Researcher: The target is a glutaredoxin from Muldoonvirus: MIKVYGLPKRVENCYACKRTRQVLDALGVEYKYHEIYEMAGVISWKPGMRAVMQEARAVHGHSSVPLVYSGDTYVGGLRKLLEHLESLGYDTDI

The starting binder is a nanobody: EVQLVESGGGLVQAGGSLRLSCVASGITIEDDLMAWYRQPPGNERDWVATIVTSIPDYADSVKGRFTVSRDNAKNTLYLQMNSLEPEDTATYYCWDSDNKIWGQGTLVTVSS

Predicted starting complex, target first:
């Protein structure tokens, strides 16, 4: 199960977050998209998301979005996801 | 004591620019989820821009005109406001989600 952590879809200016979802959708790869903060009321972290982003920075040096895991295994951002999918036999040139 | 202090507001002609500052004291804002909001006269507070780490996002009404940034060495959040329009007239507030605090606000008035 691919897990993607990124900006809220509603106001997303992150091309890499959007492209990640587009590629996964087009290839039929099952994934969950976790928005790291919520926009309702005042802006606030979604539960557990501050900890997820802090751990990725501390353990993997990852301080950007999207942040991608395969199950519990760190993958990286968009480019590393494409490399991972190609290693599994997907054609990511889409 | 812990506070956020906005500055840089004032009266400016349409088409002009201002840079707002939000200086934090008593806390370190590095890596905090922070945002700029604005409250037009007689209206509710509206979201303007968000930054988490170095990742910004913007309300549609300000995209391409406003830029949010953070200077960790100065413990300061910025909002660069270009191509100002009368509709940008508001009190601008800094919000730190991690510490759940607001600044006092700085008034921006854009005249036509």
């Amino acid at each position: 199960m691919i897990k993607v952590y990124g900006l809220p879809k509603r106001v997303e200016n992150c091309y890499a977050c959007k492209r990640t979802r587009q590629v996964l959708d087009a290839l039929g790869v099952e994934y969950k998209y976790h928005e790291i903060y919520e926009m309702a009321g005042v802006i606030s972290w979604k539960p557990g998301m501050r900890a997820v982003m802090q751990e990725a920075r501390a353990v993997h040096g990852h301080s950007s979005v999207p942040l991608v895991y395969s199950g519990d295994t760190y993958v990286g951002g968009l480019r590393k996801l494409l490399e991972h999918l190609e290693s599994l036999g997907y054609d990511t040139d889409i | 004591e812990v506070q956020l202090v906005e500055s840089g507001g004032g009266l400016v002609q349409a088409g002009g620019s201002l840079r707002l500052s939000c200086v934090a004291s008593g806390i370190t804002i590095e890596d905090d989820l922070m945002a700029w909001y604005r409250q037009p006269p007689g209206n509710e507070r509206d979201w303007v821009a968000t930054i988490v780490t170095s990742i910004p996002d913007y309300a549609d009404s300000v995209k391409g005109r406003f830029t949010v940034s953070r200077d960790n060495a100065k413990n300061t959040l910025y909002l660069q406001m270009n191509s100002l329009e009368p509709e940008d007239t508001a009190t601008y507030y800094c919000w730190d989600s991690d510490n759940k605090i607001w600044g006092q606000g700085t008034l921006v008035t854009v005249s036509s």

Where do the two meet?

Modeller: The nanobody lies against target strands carrying Y37, M39, I43, S44 and W45, a largely hydrophobic surface. Around it are loop residues such as V11, N13 and S63, and two helical arginines, R50 and R57. All three CDRs take part, along with some framework residues. Numbering runs sequentially along each chain and follows no antibody scheme. Every structure here, and every gain, loss or lack of change in affinity, is computed rather than measured.

Researcher: What does L33S do in the binder's CDR1?

Modeller: Predicted affinity decreases sharply. The leucine nestles among target Y37, I43, S44 and W45, and with serine there the mutant has no reliable placement on the target. A small polar side chain probably leaves that hydrophobic patch unfilled. The starting sequence remains the working design, against which mutants are compared until one improves on it.

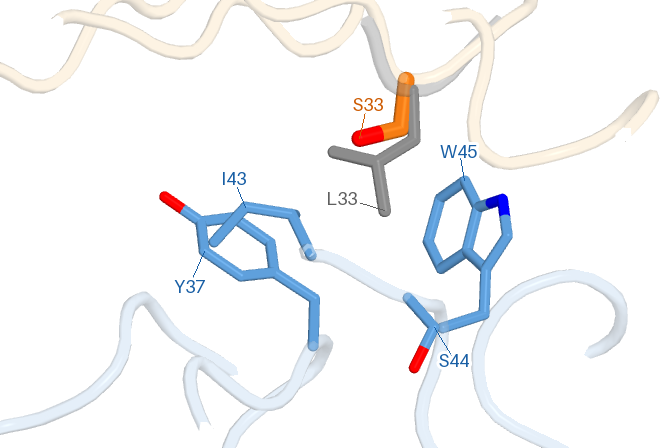
L33S beside target Y37, I43, S44 and W45, with the mutant laid onto the earlier pose, the old side chain gray, the new one orange and target residues blue. These views use one predicted model apiece and draw its polar contacts as dashes; the text follows the consensus of the predictions, so the two can differ.

Researcher: And D98S, in CDR3?

Modeller: That replacement is expected to enhance affinity. The aspartate hydrogen-bonds to target W45 and forms a salt bridge with R50. Serine gives up the charge but hydrogen-bonds to both, so a small neutral group seems sufficient. Elsewhere, binder D32 gains a hydrogen bond to target W45, and binder I55 settles against target N13 and C14 as binder D57 lets go of N13. The benefit may partly come from these shifts. D98S enters the working design.

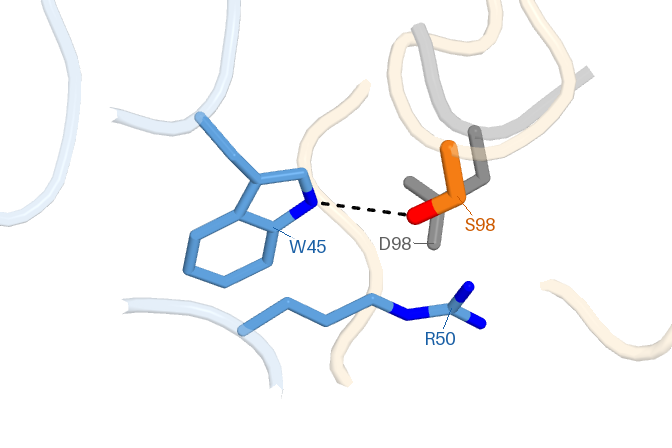
D98S with target W45 and R50.

Researcher: How does threonine fare at position 33, as L33T?

Modeller: It is a far poorer predicted binder. The leucine's contacts with target Y37, I43, S44 and W45 give way to no dependable binding mode. Threonine has a methyl group that serine lacks, but it is still short and polar, and presumably cannot cover the same surface.

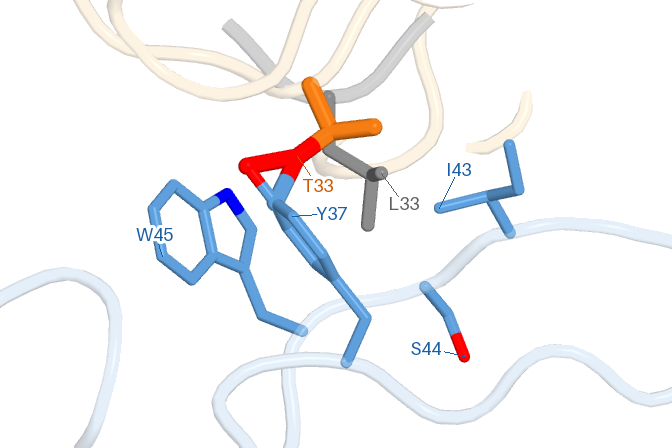
L33T with target Y37, I43, S44 and W45.

Researcher: What about V52D in CDR2?

Modeller: V52D is predicted to destabilize the complex severely. The valine rests against target I36, Y37 and W45, whereas the aspartate mutant has no convincing docked arrangement. Burying a carboxylate among nonpolar and aromatic side chains costs it its water without supplying a counter-charge, which is a likely reason.

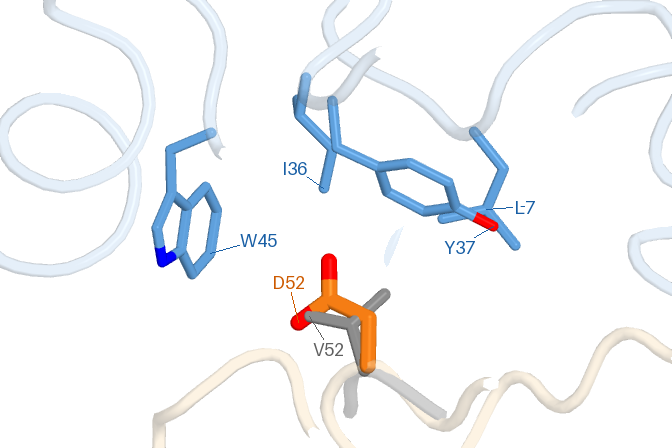
V52D near target L7, I36, Y37 and W45, with the mutant laid onto the earlier pose.

Researcher: Suppose the binder carries D57L.

Modeller: Then predicted affinity decreases by a wide margin. In the working design, this CDR2 aspartate forms a salt bridge with target R10 and leans on V11. Leucine keeps V11 and reaches target M39, but cannot pair with the arginine. Binder T50 also loses target Y37, and binder I55 loses target N13 and C14. The added hydrophobic contact apparently cannot repay those losses.

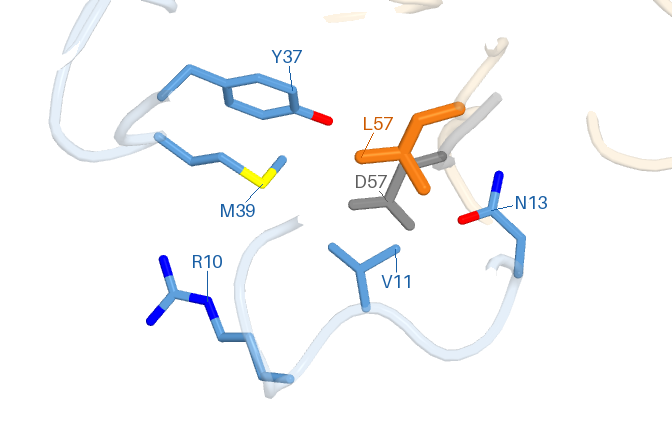
D57L with target R10, V11, N13, Y37 and M39.

Researcher: What happens with an aromatic ring at 33, L33Y?

Modeller: It is expected to reduce affinity greatly. Where leucine fits among target Y37, I43, S44 and W45, tyrosine yields no trustworthy model of the complex. Since both smaller polar residues and this larger one fare badly, I infer that the spot calls for a nonpolar side chain of about leucine's size. Leucine stays.

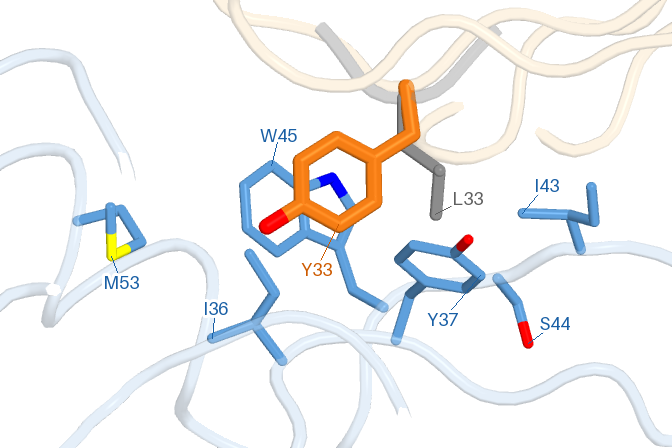
L33Y with target I36, Y37, I43, S44, W45 and M53.

Researcher: What does the nearby replacement A35S give?

Modeller: A better predicted binder. Alanine at this CDR1 position only grazes target I43, and serine does the same. The one change elsewhere is that binder D32 loses its hydrogen bond to target W45, so the contacts do not explain the gain. The working design is now A35S/D98S.

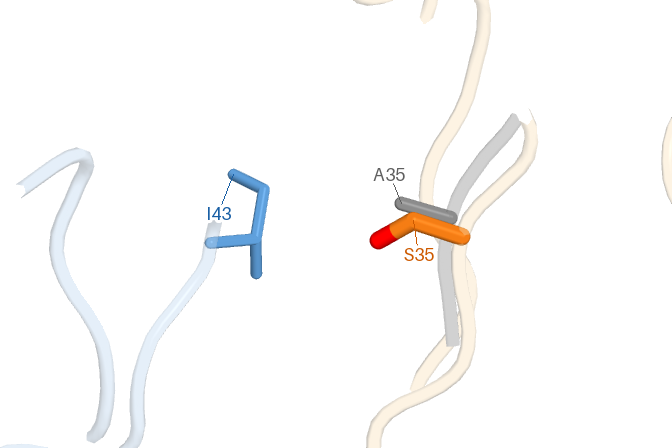
A35S beside target I43.

Researcher: And D32V, in the same loop?

Modeller: Predicted affinity decreases. Both aspartate and valine make only glancing contact with target W45. Binder T50 picks up target I43, and binder D57 gains a hydrogen bond to target Y37, so the contacts offer no clear cause. Possibly aspartate suits the loop's shape or its exposure to water better. It is retained.

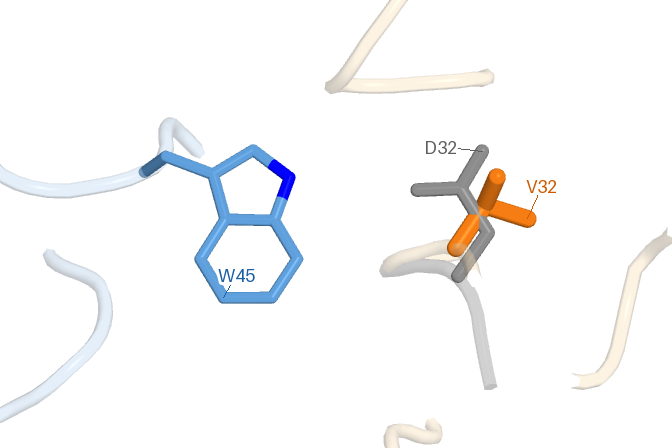
D32V beside target W45.

Researcher: How does S97Y behave in CDR3?

Modeller: This mutant is a much poorer predicted binder. The serine hydrogen-bonds to the backbone of target I43, and tyrosine trades that bond for contact with target S44 and W45. Binder W95 loses its own bond to the I43 backbone, and binder S98 fits less closely against target R50, despite some new contacts from CDR2. The ring may keep CDR3 from lying close along the strand.

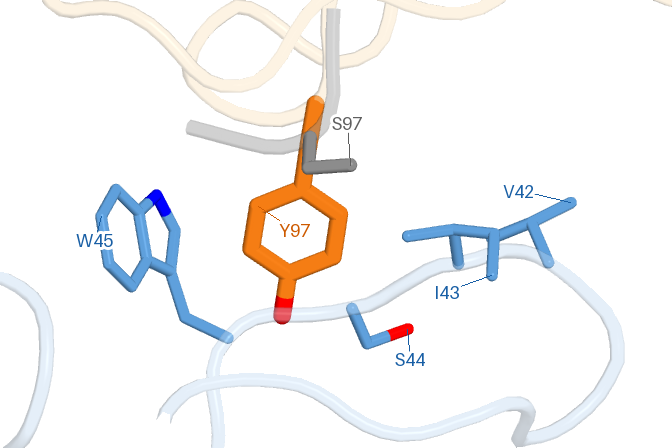
S97Y with target V42, I43, S44 and W45.

Researcher: What if position 52 takes a proline, V52P?

Modeller: The complex is predicted to be strongly destabilized. The binder's valine sits against target I36 and Y37, but the proline meets a different patch, the target's A51, V52 and E55, suggesting a shifted pose. Binder T53 loses target S64, and the hydrogen bonds from binder P56 to target N13 and from binder S98 to target R50 disappear. Proline is nonpolar, but its ring constrains the backbone and may reshape CDR2.

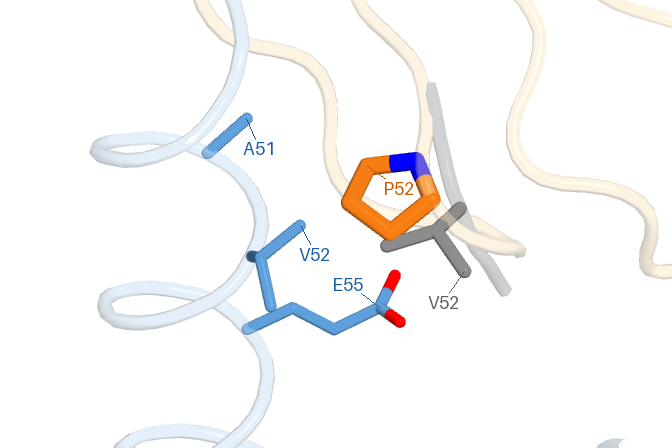
Binder V52P near target A51, V52 and E55, with the earlier binder laid onto the new pose.

Researcher: And alanine there, V52A?

Modeller: Again, predicted affinity decreases steeply. Alanine still touches target Y37 but no longer reaches I36. Binder T53 parts from target S64, while binder P56 and S97 lose their hydrogen bonds to target N13 and the I43 backbone, respectively. Taken with aspartate and proline, this suggests that valine's branched, nonpolar shape helps seat the binder. Valine remains.

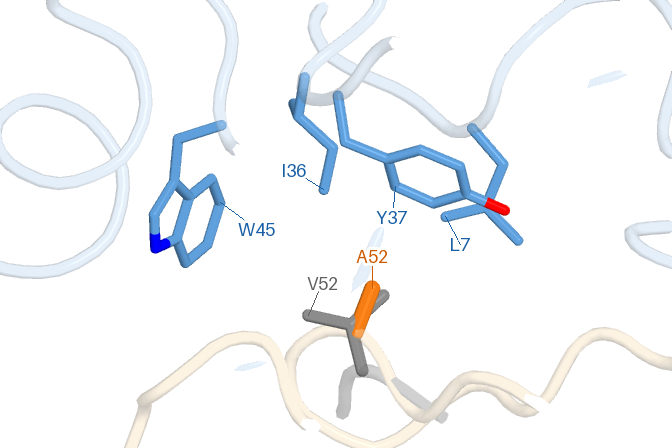
V52A with target L7, I36, Y37 and W45.

Researcher: What does D57L do now that A35S is present?

Modeller: It is still expected to reduce affinity substantially. The salt bridge to target R10 and the contact with V11 go, and this time leucine lies against target Y37. CDR1 gains hydrogen bonds to target R50 and W45, but binder W47, T50 and T53 lose target M39, Y37 and S64, respectively. The two D57L models differ in detail, yet both lack the charge pair with R10.

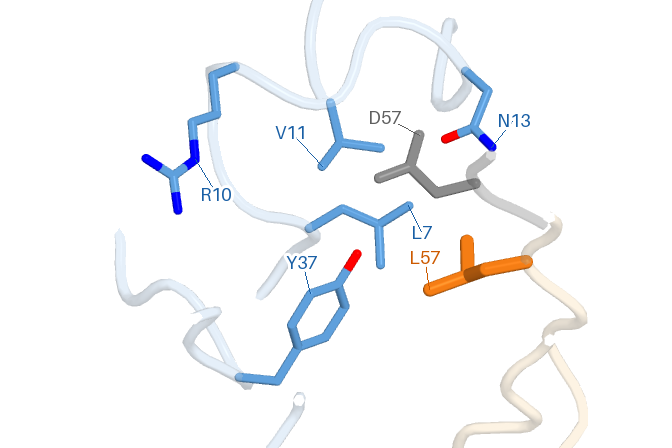
D57L in the A35S/D98S background, with target L7, R10, V11, N13 and Y37.

Researcher: What is the effect of S97W?

Modeller: A large decrease in predicted affinity. Serine supplies a hydrogen bond to the target's I43 backbone, while with tryptophan the binder finds no credible position. As with tyrosine, the likely trouble is a bulky ring where a small hydroxyl approaches the main chain.

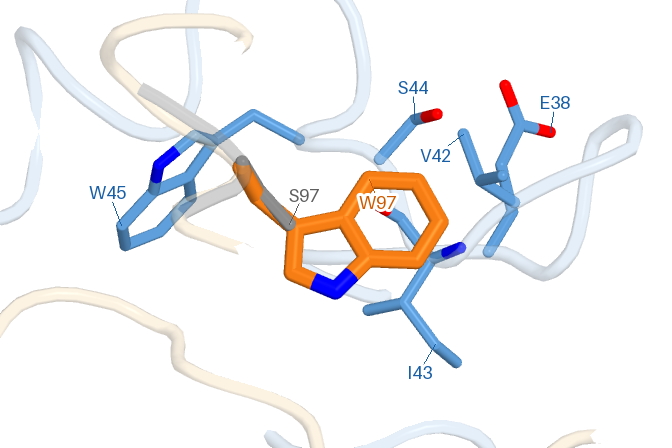
S97W near target E38, V42, I43, S44 and W45, with the mutant laid onto the earlier pose.

Researcher: How about P56H in CDR2?

Modeller: P56H makes a far poorer predicted binder. The proline's backbone hydrogen-bonds to target N13, which histidine merely brushes. Binder V52 also loses target Y37, although binder T53 and I55 gain contacts with target S63 and V65. Proline's rigidity may hold the loop in a shape that presents its backbone to N13.

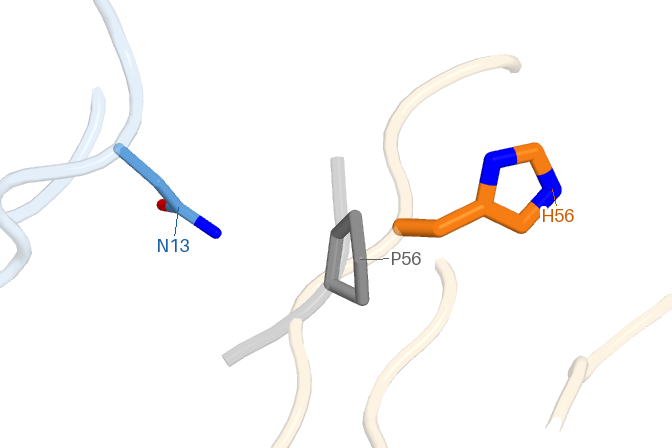
P56H beside target N13.

Researcher: And a small polar residue at 57, D57S?

Modeller: Predicted affinity decreases, though less than with leucine. Serine keeps the contact with target V11 and adds a hydrogen bond to target Y37, but the R10 salt bridge is gone. Binder T53 and I55 gain target S63 and V65, while the binder's own Y37 loses target V42. Polarity seems to compensate only partly for the missing charge, and aspartate stays.

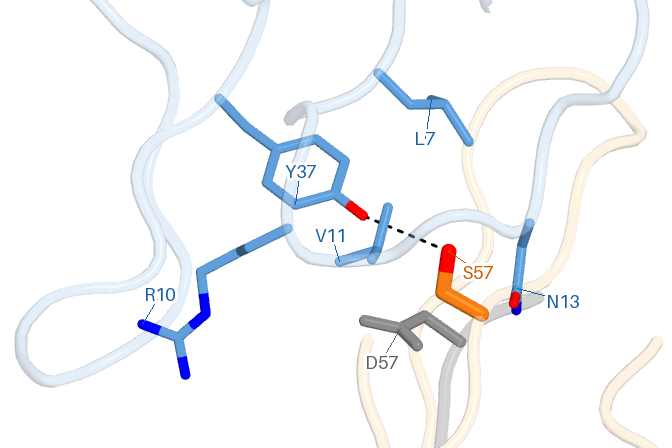
D57S with target L7, R10, V11, N13 and Y37.

Researcher: What comes of T50L?

Modeller: It is expected to reduce affinity. This CDR2 threonine touches target Y37, and leucine touches both that residue and target I43. Binder D32 regains its hydrogen bond to target W45, while binder L33 loses target S44. These changes do not clearly account for the result, though a larger side chain might crowd its neighbours. Threonine is kept.

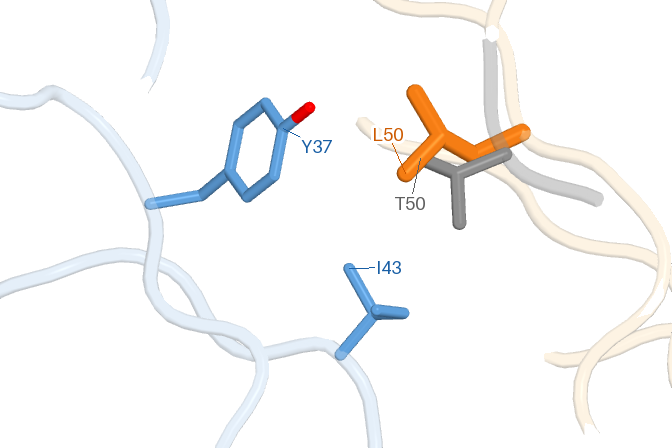
T50L with target Y37 and I43.

Researcher: And T53Y, further along CDR2?

Modeller: T53Y is predicted to stabilize the complex. Threonine contacts only target S64, whereas tyrosine spreads across target M53, S63, S64 and V65. Binder V52 also gains target L7, while binder D31 and L33 lose some packing against target R57 and S44, respectively. There appears to be room here for a ring to cover nonpolar surface beyond threonine's reach. The replacement joins the working design.

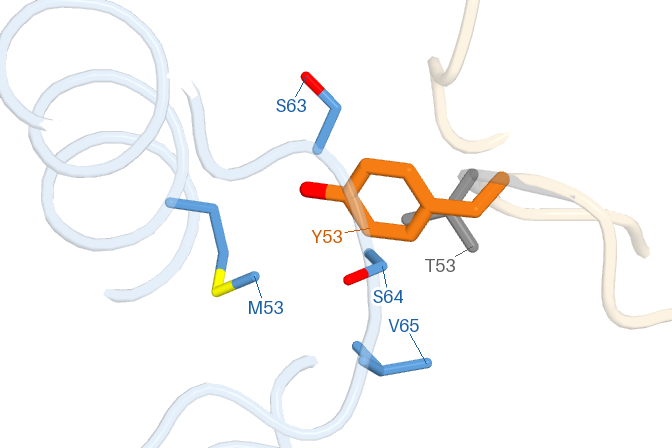
T53Y with target M53, S63, S64 and V65.

Researcher: Which design comes out best overall?

Modeller: A35S/T53Y/D98S is a far better predicted binder than the starting nanobody, and its interface is modelled with confidence. Its sequence is: EVQLVESGGGLVQAGGSLRLSCVASGITIEDDLMSWYRQPPGNERDWVATIVYSIPDYADSVKGRFTVSRDNAKNTLYLQMNSLEPEDTATYYCWDSSNKIWGQGTLVTVSS

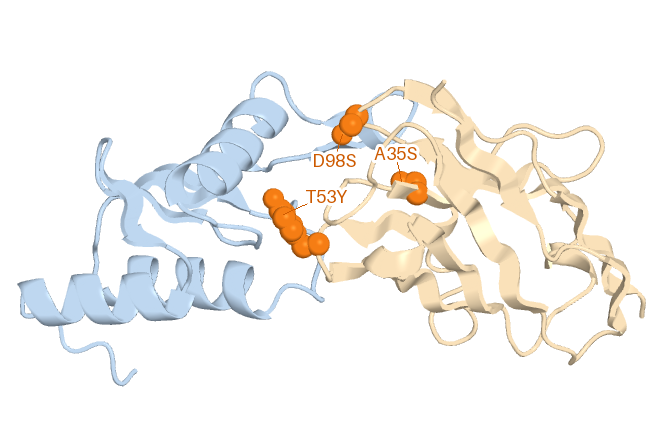
The whole final complex, with the target pale blue, the binder pale orange and side chains that differ from the start shown as orange spheres.

Researcher: So what does this target want from a binder?

Modeller: The predictions favor closely fitting aliphatic residues over the target's strands: binder L33 against target Y37, I43 and W45, and binder V52 against target L7 and Y37. They favor an aromatic at binder 53, reaching target M53 and the S63 to V65 loop, with proline at 56 and an acid at 57 facing target N13 and R10. In CDR3 they favor small hydroxyl side chains, S97 for the target's I43 backbone and S98 for target W45 and R50. Serine at binder 35, aspartate at 32 and threonine at 50 are preferred for less clear reasons.

Other modelled contacts persist but are untested by replacement. Binder E30 and D31 pair with target R57, and binder Y37, W47, W95 and W102 cover target M39, V42 and I43.

The predictions argue against shrinking binder 33 or 52, putting polar groups at either, placing rings at 33 or 97, adding proline at 52 or removing it at 56, and giving up the charge at 57. Extra hydrophobic contact is not enough when it costs a well-placed hydrogen bond or salt bridge.